Side-chain replacements in a nanobody against a DUF3618 domain-containing protein

A surface that mixes acidic and nonpolar groups poses a chemical problem: covering hydrocarbon is favorable, but stripping water from a carboxylate is costly unless a polar partner takes its place. The largely helical site considered here, on a DUF3618 domain-containing protein from Actinomycetes, was such a surface.

Target sequence: MRSLGQGPVTGGEEDPRVTELRTAVSRLRRELAALRADFPDRATAEEELAALAAMTCEGVPEIPRLRGSLLVLAGAIGSMSALSGALRAVRAAVDLFGAPARRGQESRPRPDHSSDANSPRS

Starting nanobody: ELQLVESGGGLVQAGGSLTVSCAASGFTSSGGTAHWSRQAPGKERELVATISTEGYAYYADTVKGRFTISRDNAKNTLYLQMNSLKPEDTAMYYCARLAPMYYSSSYWGQGTQVTVSG

Predicted starting complex, target first:
Amino acid sequence: MRSLGQGPVTGGEEDPRVTELRTAVSRLRRELAALRADFPDRATAEEELAALAAMTCEGVPEIPRLRGSLLVLAGAIGSMSALSGALRAVRAAVDLFGAPARRGQESRPRPDHSSDANSPRS
Amino acid sequence: ELQLVESGGGLVQAGGSLTVSCAASGFTSSGGTAHWSRQAPGKERELVATISTEGYAYYADTVKGRFTISRDNAKNTLYLQMNSLKPEDTAMYYCARLAPMYYSSSYWGQGTQVTVSG
Repeated sequence: MRSLGQGPVTGGEEDPRVTELRTAVSRLRRELAALRADFPDRATAEEELAALAAMTCEGVPEIPRLRGSLLVLAGAIGSMSALSGALRAVRAAVDLFGAPARRGQESRPRPDHSSDANSPRS
Repeated sequence: ELQLVESGGGLVQAGGSLTVSCAASGFTSSGGTAHWSRQAPGKERELVATISTEGYAYYADTVKGRFTISRDNAKNTLYLQMNSLKPEDTAMYYCARLAPMYYSSSYWGQGTQVTVSG
């Protein structure tokens, strides 16, 4: 029985941020595969992109894990100018998940007043 | 086999500096990207720095400008120099390497505690 990703966590369509991340990750994976240059951290980049792709199938990823993966990718391929556009797309997709927030804040609608209730706290 | 041993943690005052290190054994080489992560009580583990095989370093925004990761491939040792320490940097610090078999979870050591007072 298949159980990966076929049961969405929330009622309805996939989170658009997860869709955007999967699209950006898929693009970078294709461009990395097409890149003929040999470099020492290729396997690390391929492995981390596979992990990111897997995370997009497990629901909404946690922000610290996304940021960690982005750092690993920056370390592995950040010097490869041919991949810079695709890496920026992954970074932009990660940024859609925003800054870390308290549990209550991620579920709260923004009030009409000034938004001191939106303050992140750890 | 693969063992990572962090050391150099301790108690330090806010604004102070500390260097932690990670010795790796059971490897034939120190190839591949390596990184430091940290976990504060009640929080999820956070990756703070990564360094490529060739020595290119990248940092989380929360530590950028204050922390410096480096590696000595001949000694198979990874370092994290931490300056301008803040109480928020208090955490258990772990080094890690990505390995193909355990890709979604990095190998990591037992950690070294860094406690920043003040």

Nothing here was measured; all structures and outcomes were computed. Residues are numbered sequentially along each chain, rather than by an antibody convention. Every replacement was made in the binder, and each variant was built from and compared with the best design so far, called the reference.

After G to L at position 32 in CDR1 and Y to F at position 58 in CDR2, the predicted affinity was lower. G32 had grazed target D41 and T44, while Y58 had rested against target A74, G75 and G78. The variant could not be placed reliably, and either the added bulk or the missing hydroxyl may have been responsible.

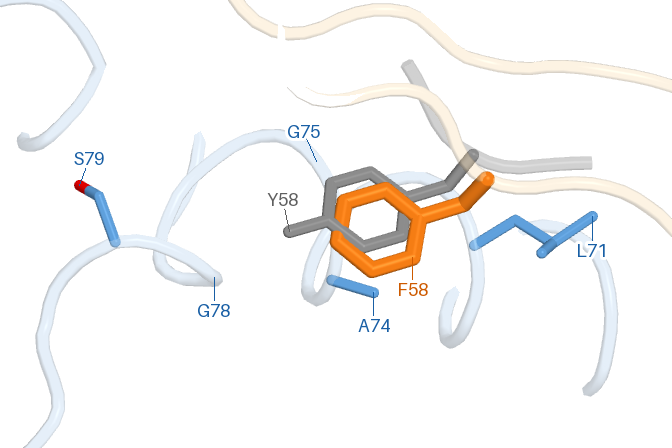
Y to F at position 58, with the old side chain gray, the new one orange, and target L71, A74, G75, G78 and S79 blue. Dashes in these pictures mark polar contacts in a single prediction; the text goes by what most predictions agree on, which may be fewer bonds.

Y to R at position 56 probably left the nanobody binding about as tightly, according to the prediction. The binder shifted, but arginine lay against target S79 as tyrosine had, suggesting that this CDR2 contact did not require a ring. The reference was unchanged.

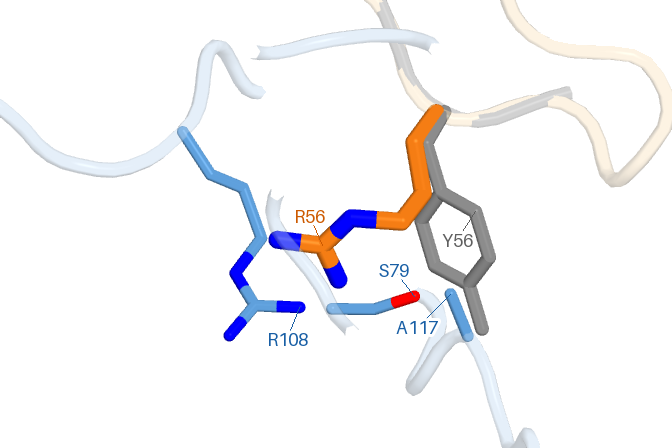
Y to R at position 56, overlaid in the new pose, with target S79, R108 and A117.

The variant with Y to V at position 59 was predicted to be less able to bind. This CDR2 tyrosine had only brushed target L71, and the variant had no dependable binding geometry. So marginal a contact did not explain the loss.

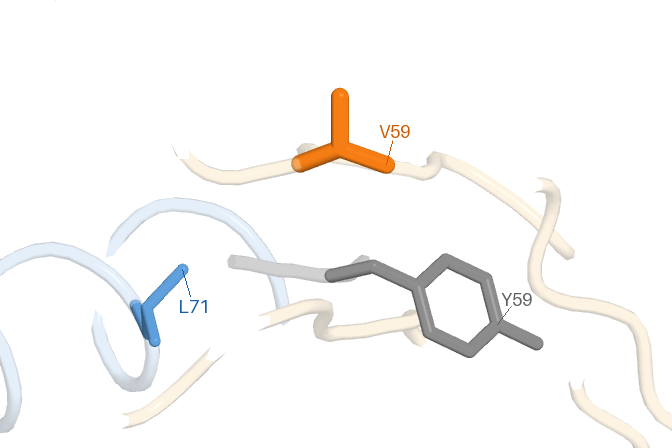
Y to V at position 59, with target L71.

Relative to the reference, T to D at position 33 with E to L at position 54 made a poorer predicted binder. T33 had touched target T44 and hydrogen-bonded to target D41, while E54 had leaned on target P40. No reliable arrangement emerged. Repulsion between the new aspartate and target D41 was plausible, although neither replacement was tested alone.

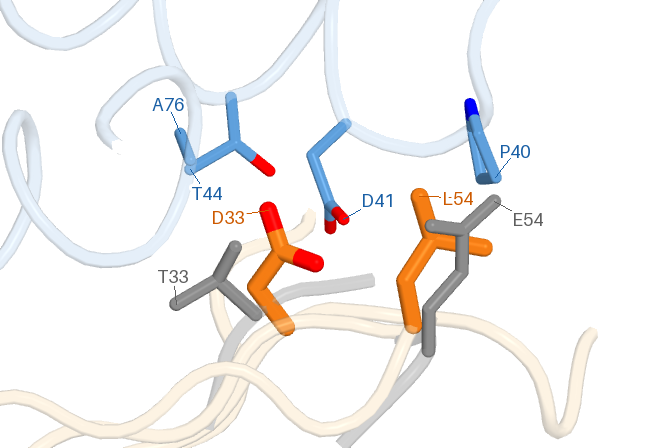
T to D at position 33 and E to L at position 54, overlaid in the earlier pose, with target P40, D41, T44 and A76.

After E to G at position 54, the computed affinity was about the same. Packing against target P40 gave way to a faint contact with target D41, and binder T33 lost its backbone hydrogen bond to that aspartate. These interactions appeared dispensable, but the starting design remained the reference.

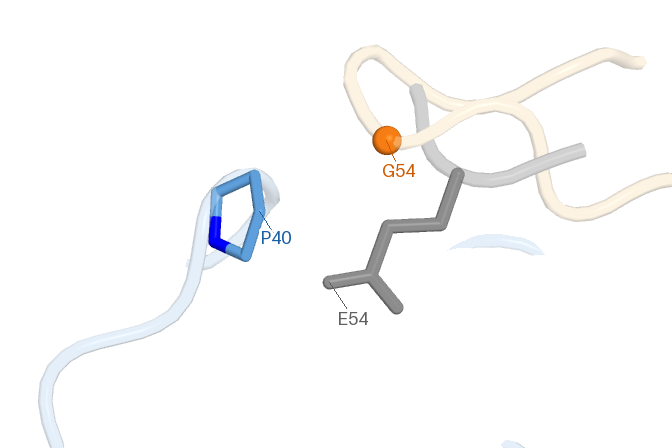
E to G at position 54, with target P40.

Together, A to G at position 99 and Y to G at position 102 were expected to leave the nanobody binding far more tightly. Neither original CDR3 residue had made steady contact, whereas both glycines lightly met target E47, and G102 also reached target E48. The binder shifted: its Y103 gained a backbone hydrogen bond to target E48, its Y56 met target G78, and its Y58 met target L71, although its T33 lost the backbone bond to target D41. A smaller, more flexible loop may have allowed closer seating, but neither glycine could be credited alone. This variant became the reference.

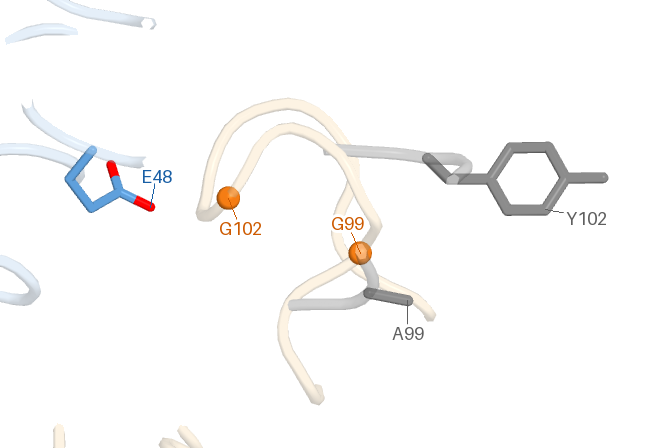
A to G at position 99 and Y to G at position 102, overlaid in the new pose, with target E48.

The variant with Y to S at position 103 was modelled as much less able to bind. Besides its backbone bond to target E48, the tyrosine had covered target G68 and V72; with serine, the binder's placement was uncertain. Glycine leaves an open patch on a helix, which a broad ring could presumably fill far better than serine.

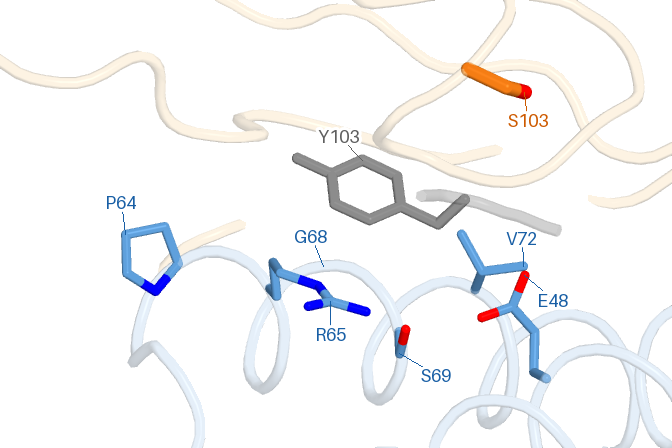
Y to S at position 103, overlaid in the earlier pose, with target residues including E48, G68, S69 and V72.

Compared with the reference, Y to R at position 59 made a far poorer predicted binder. The pose moved, yet both residues merely skimmed target L71. Since valine had also fared badly, this tyrosine may have supported the nanobody's own structure.

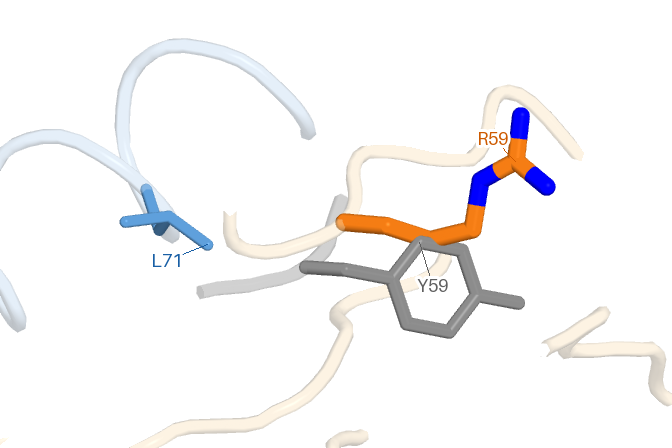
Y to R at position 59, with target L71.

After T to S at position 53 in CDR2, the predicted affinity was higher. Serine kept the backbone and side-chain hydrogen bonds to target D41 but gave up packing against target P40, and binder Y58 lost its packing against target L71. Removing the methyl group perhaps let the hydroxyl meet the carboxylate with less crowding. S53 was carried forward in the new reference.

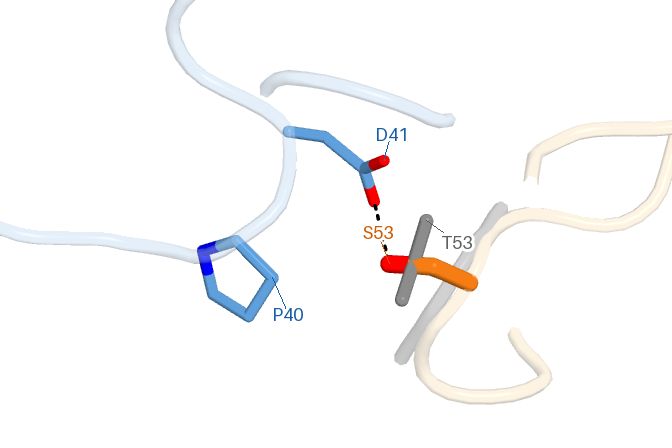
T to S at position 53, with target P40 and D41.

On this background, Y to R at position 56 probably left the nanobody binding just as tightly, as modelled. Tyrosine had scarcely reached target S79, whereas arginine settled against target G78 and S79. The extra contact brought no evident benefit, and tyrosine was retained.

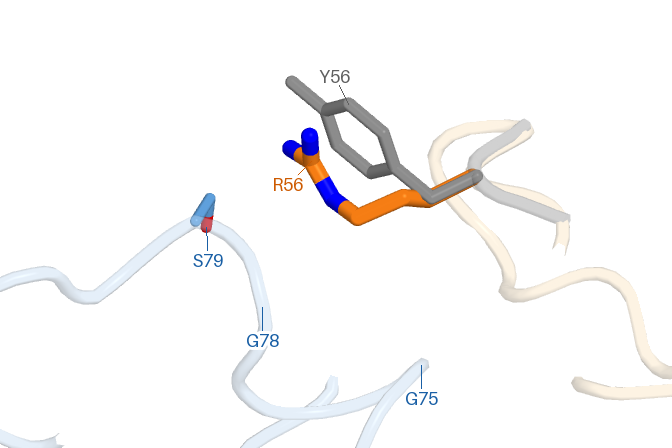
Y to R at position 56, with target G75, G78 and S79.

The variant with T to I at position 33 was predicted to be far less able to bind. Threonine had lightly touched target D41, T44 and V72. Isoleucine pressed against these and target A76, while binder S52 lost its packing against target G75. A larger, nonpolar group may have crowded the site and shielded the target's carboxylate without offering a hydrogen bond.

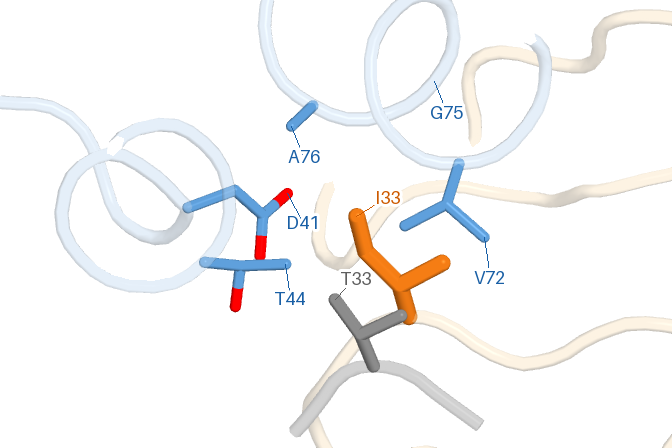
T to I at position 33, with target D41, T44, V72, G75 and A76.

Relative to the reference, G to I at position 102 made a much poorer binder in the prediction. Glycine had sat just within reach of target E47 and E48, and isoleucine yielded no trustworthy complex. This fitted the inference that CDR3 needed little bulk, or glycine's backbone freedom, at this point.

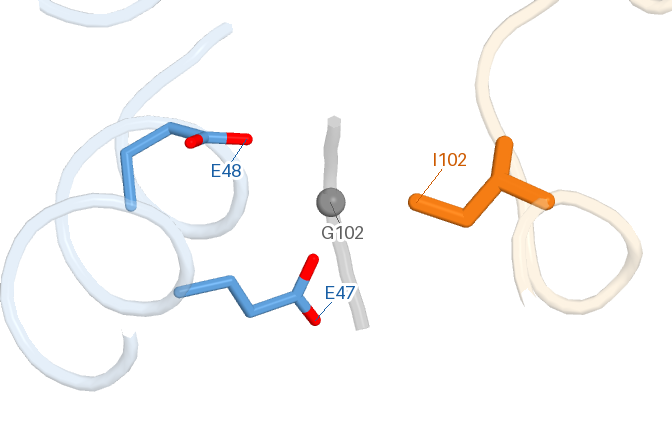
G to I at position 102, overlaid in the earlier pose, with target E47 and E48.

After G to F at position 31, the computed affinity was much lower. Neither residue steadily touched the target, so contacts offered no explanation. An altered CDR1 shape was one possibility.

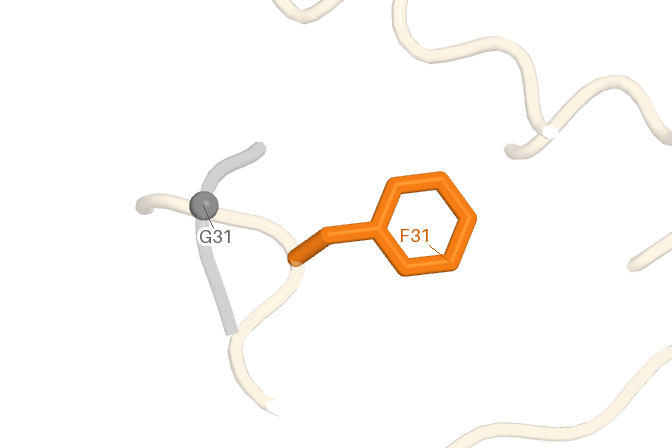
G to F at position 31, with no target residue near enough to draw.

Y to V at position 58 was expected to leave the nanobody binding far more tightly. Tyrosine had lain over target A74 and G75, whereas valine nestled against target L71 and A74. Binder Y56 gained packing against target G75 as binder S52 lost it. The compact, branched side chain apparently suited this aliphatic stretch of helix, and the variant became the reference.

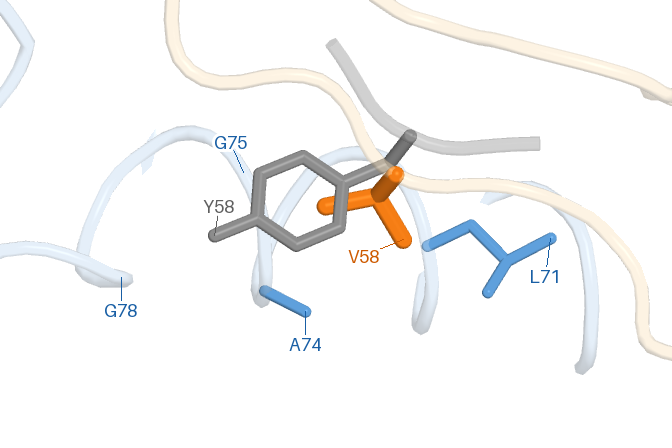
Y to V at position 58, with target L71, A74, G75 and G78.

The variant with S to D at position 53 was modelled as far less able to bind. Serine's hydrogen bonds to target D41 disappeared, leaving only a glancing contact. The likely cause was that a hydrogen-bond donor had become a carboxylate facing another carboxylate.

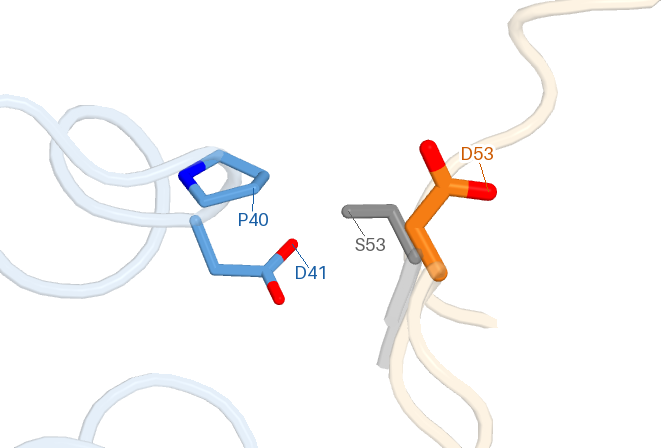
S to D at position 53, with target P40 and D41.

Against the reference, S to D at position 53 with E to T at position 54 made a far poorer predicted binder. Position 53 again lost its bonds to target D41, while threonine preserved the contact with target P40. Binder S52 gained a hydrogen bond to target D41, and binder Y103 lost its packing against target S69. The aspartate alone had sufficed for a large loss, and threonine did not rescue it.

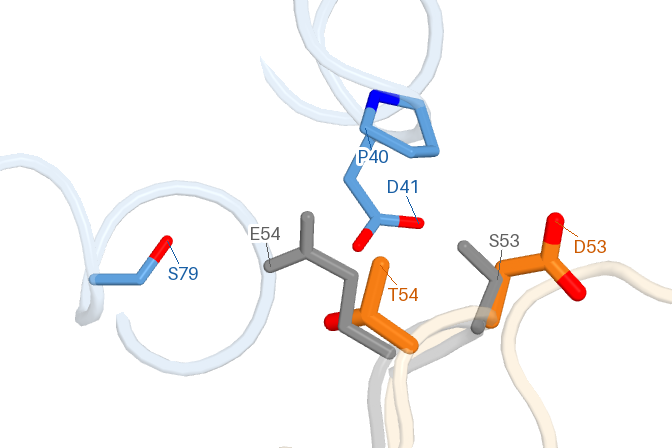
S to D at position 53 and E to T at position 54, with target P40, D41 and S79.

After S to D at position 52, the predicted affinity was much lower. Serine had lightly met target D41, G75 and A76, whereas aspartate brought a like charge close to target D41. Repulsion seemed to unsettle the surrounding CDR2: S53 lost a hydrogen bond to target D41, T50 its packing against target V72, and E54 its packing against target P40.

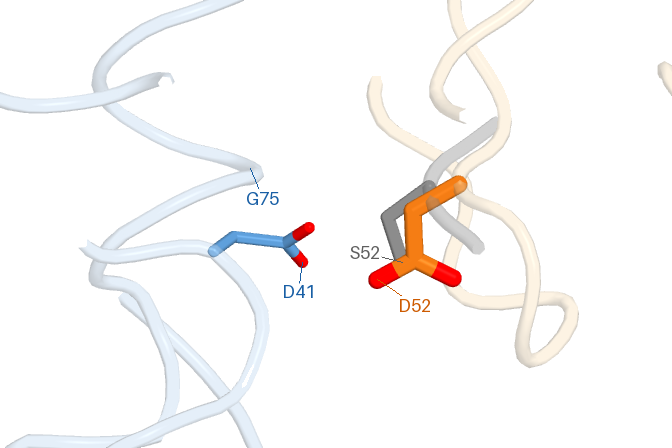
S to D at position 52, overlaid in the new pose, with target D41 and G75.

G to K at position 102 with Y to Q at position 103 probably left the nanobody binding far less tightly, as computed. Lysine kept only glycine's faint contact with target E47, and glutamine lost tyrosine's hold on target E48, G68, S69 and V72. Binder T33 gained hydrogen bonds to target D41 and binder Y56 met target S79, while binder E54 slipped off target P40. Either replacement could have caused the decline.

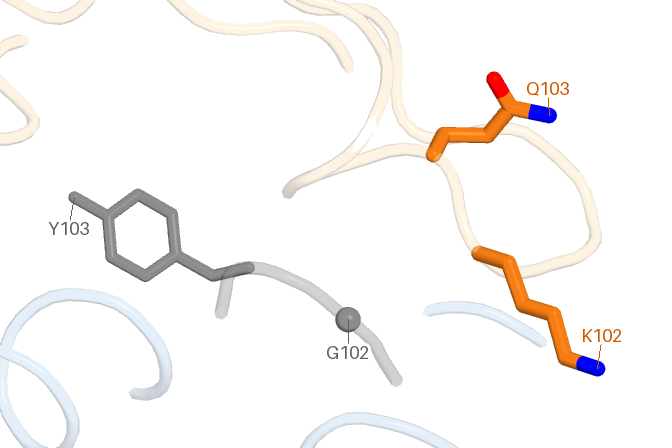
G to K at position 102 and Y to Q at position 103, overlaid in the new pose, with no target residue near enough to draw.

The best design overall carried S53, V58, G99 and G102. Its interface was modelled with confidence, and it was predicted to bind far better than the starting nanobody.

Final sequence: ELQLVESGGGLVQAGGSLTVSCAASGFTSSGGTAHWSRQAPGKERELVATISSEGYAVYADTVKGRFTISRDNAKNTLYLQMNSLKPEDTAMYYCARLGPMGYSSSYWGQGTQVTVSG

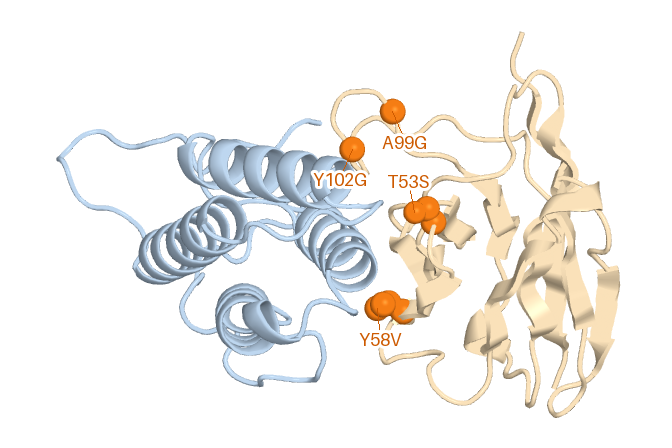
The final complex, with the target pale blue, the binder pale orange, and side chains differing from the start as orange spheres.

The predictions favored a binder that offered target D41 a small hydrogen-bond donor, S53, and covered the target helix from G68 to G75 with L47, T50, Y56, V58, L98 and Y103. Position 58 did best with a compact aliphatic group, and position 103 with its aromatic ring, alongside the glycine pair at 99 and 102. In the framework, D61 formed a salt bridge with target R91, and E44 touched target P64 near the like charge of target E62, but neither was varied. Positions 54 and 56 tolerated glycine and arginine, respectively. The predictions disfavored acids at 52 or 53, added bulk at 31, 33 or 102, and loss of tyrosine at 59 or 103.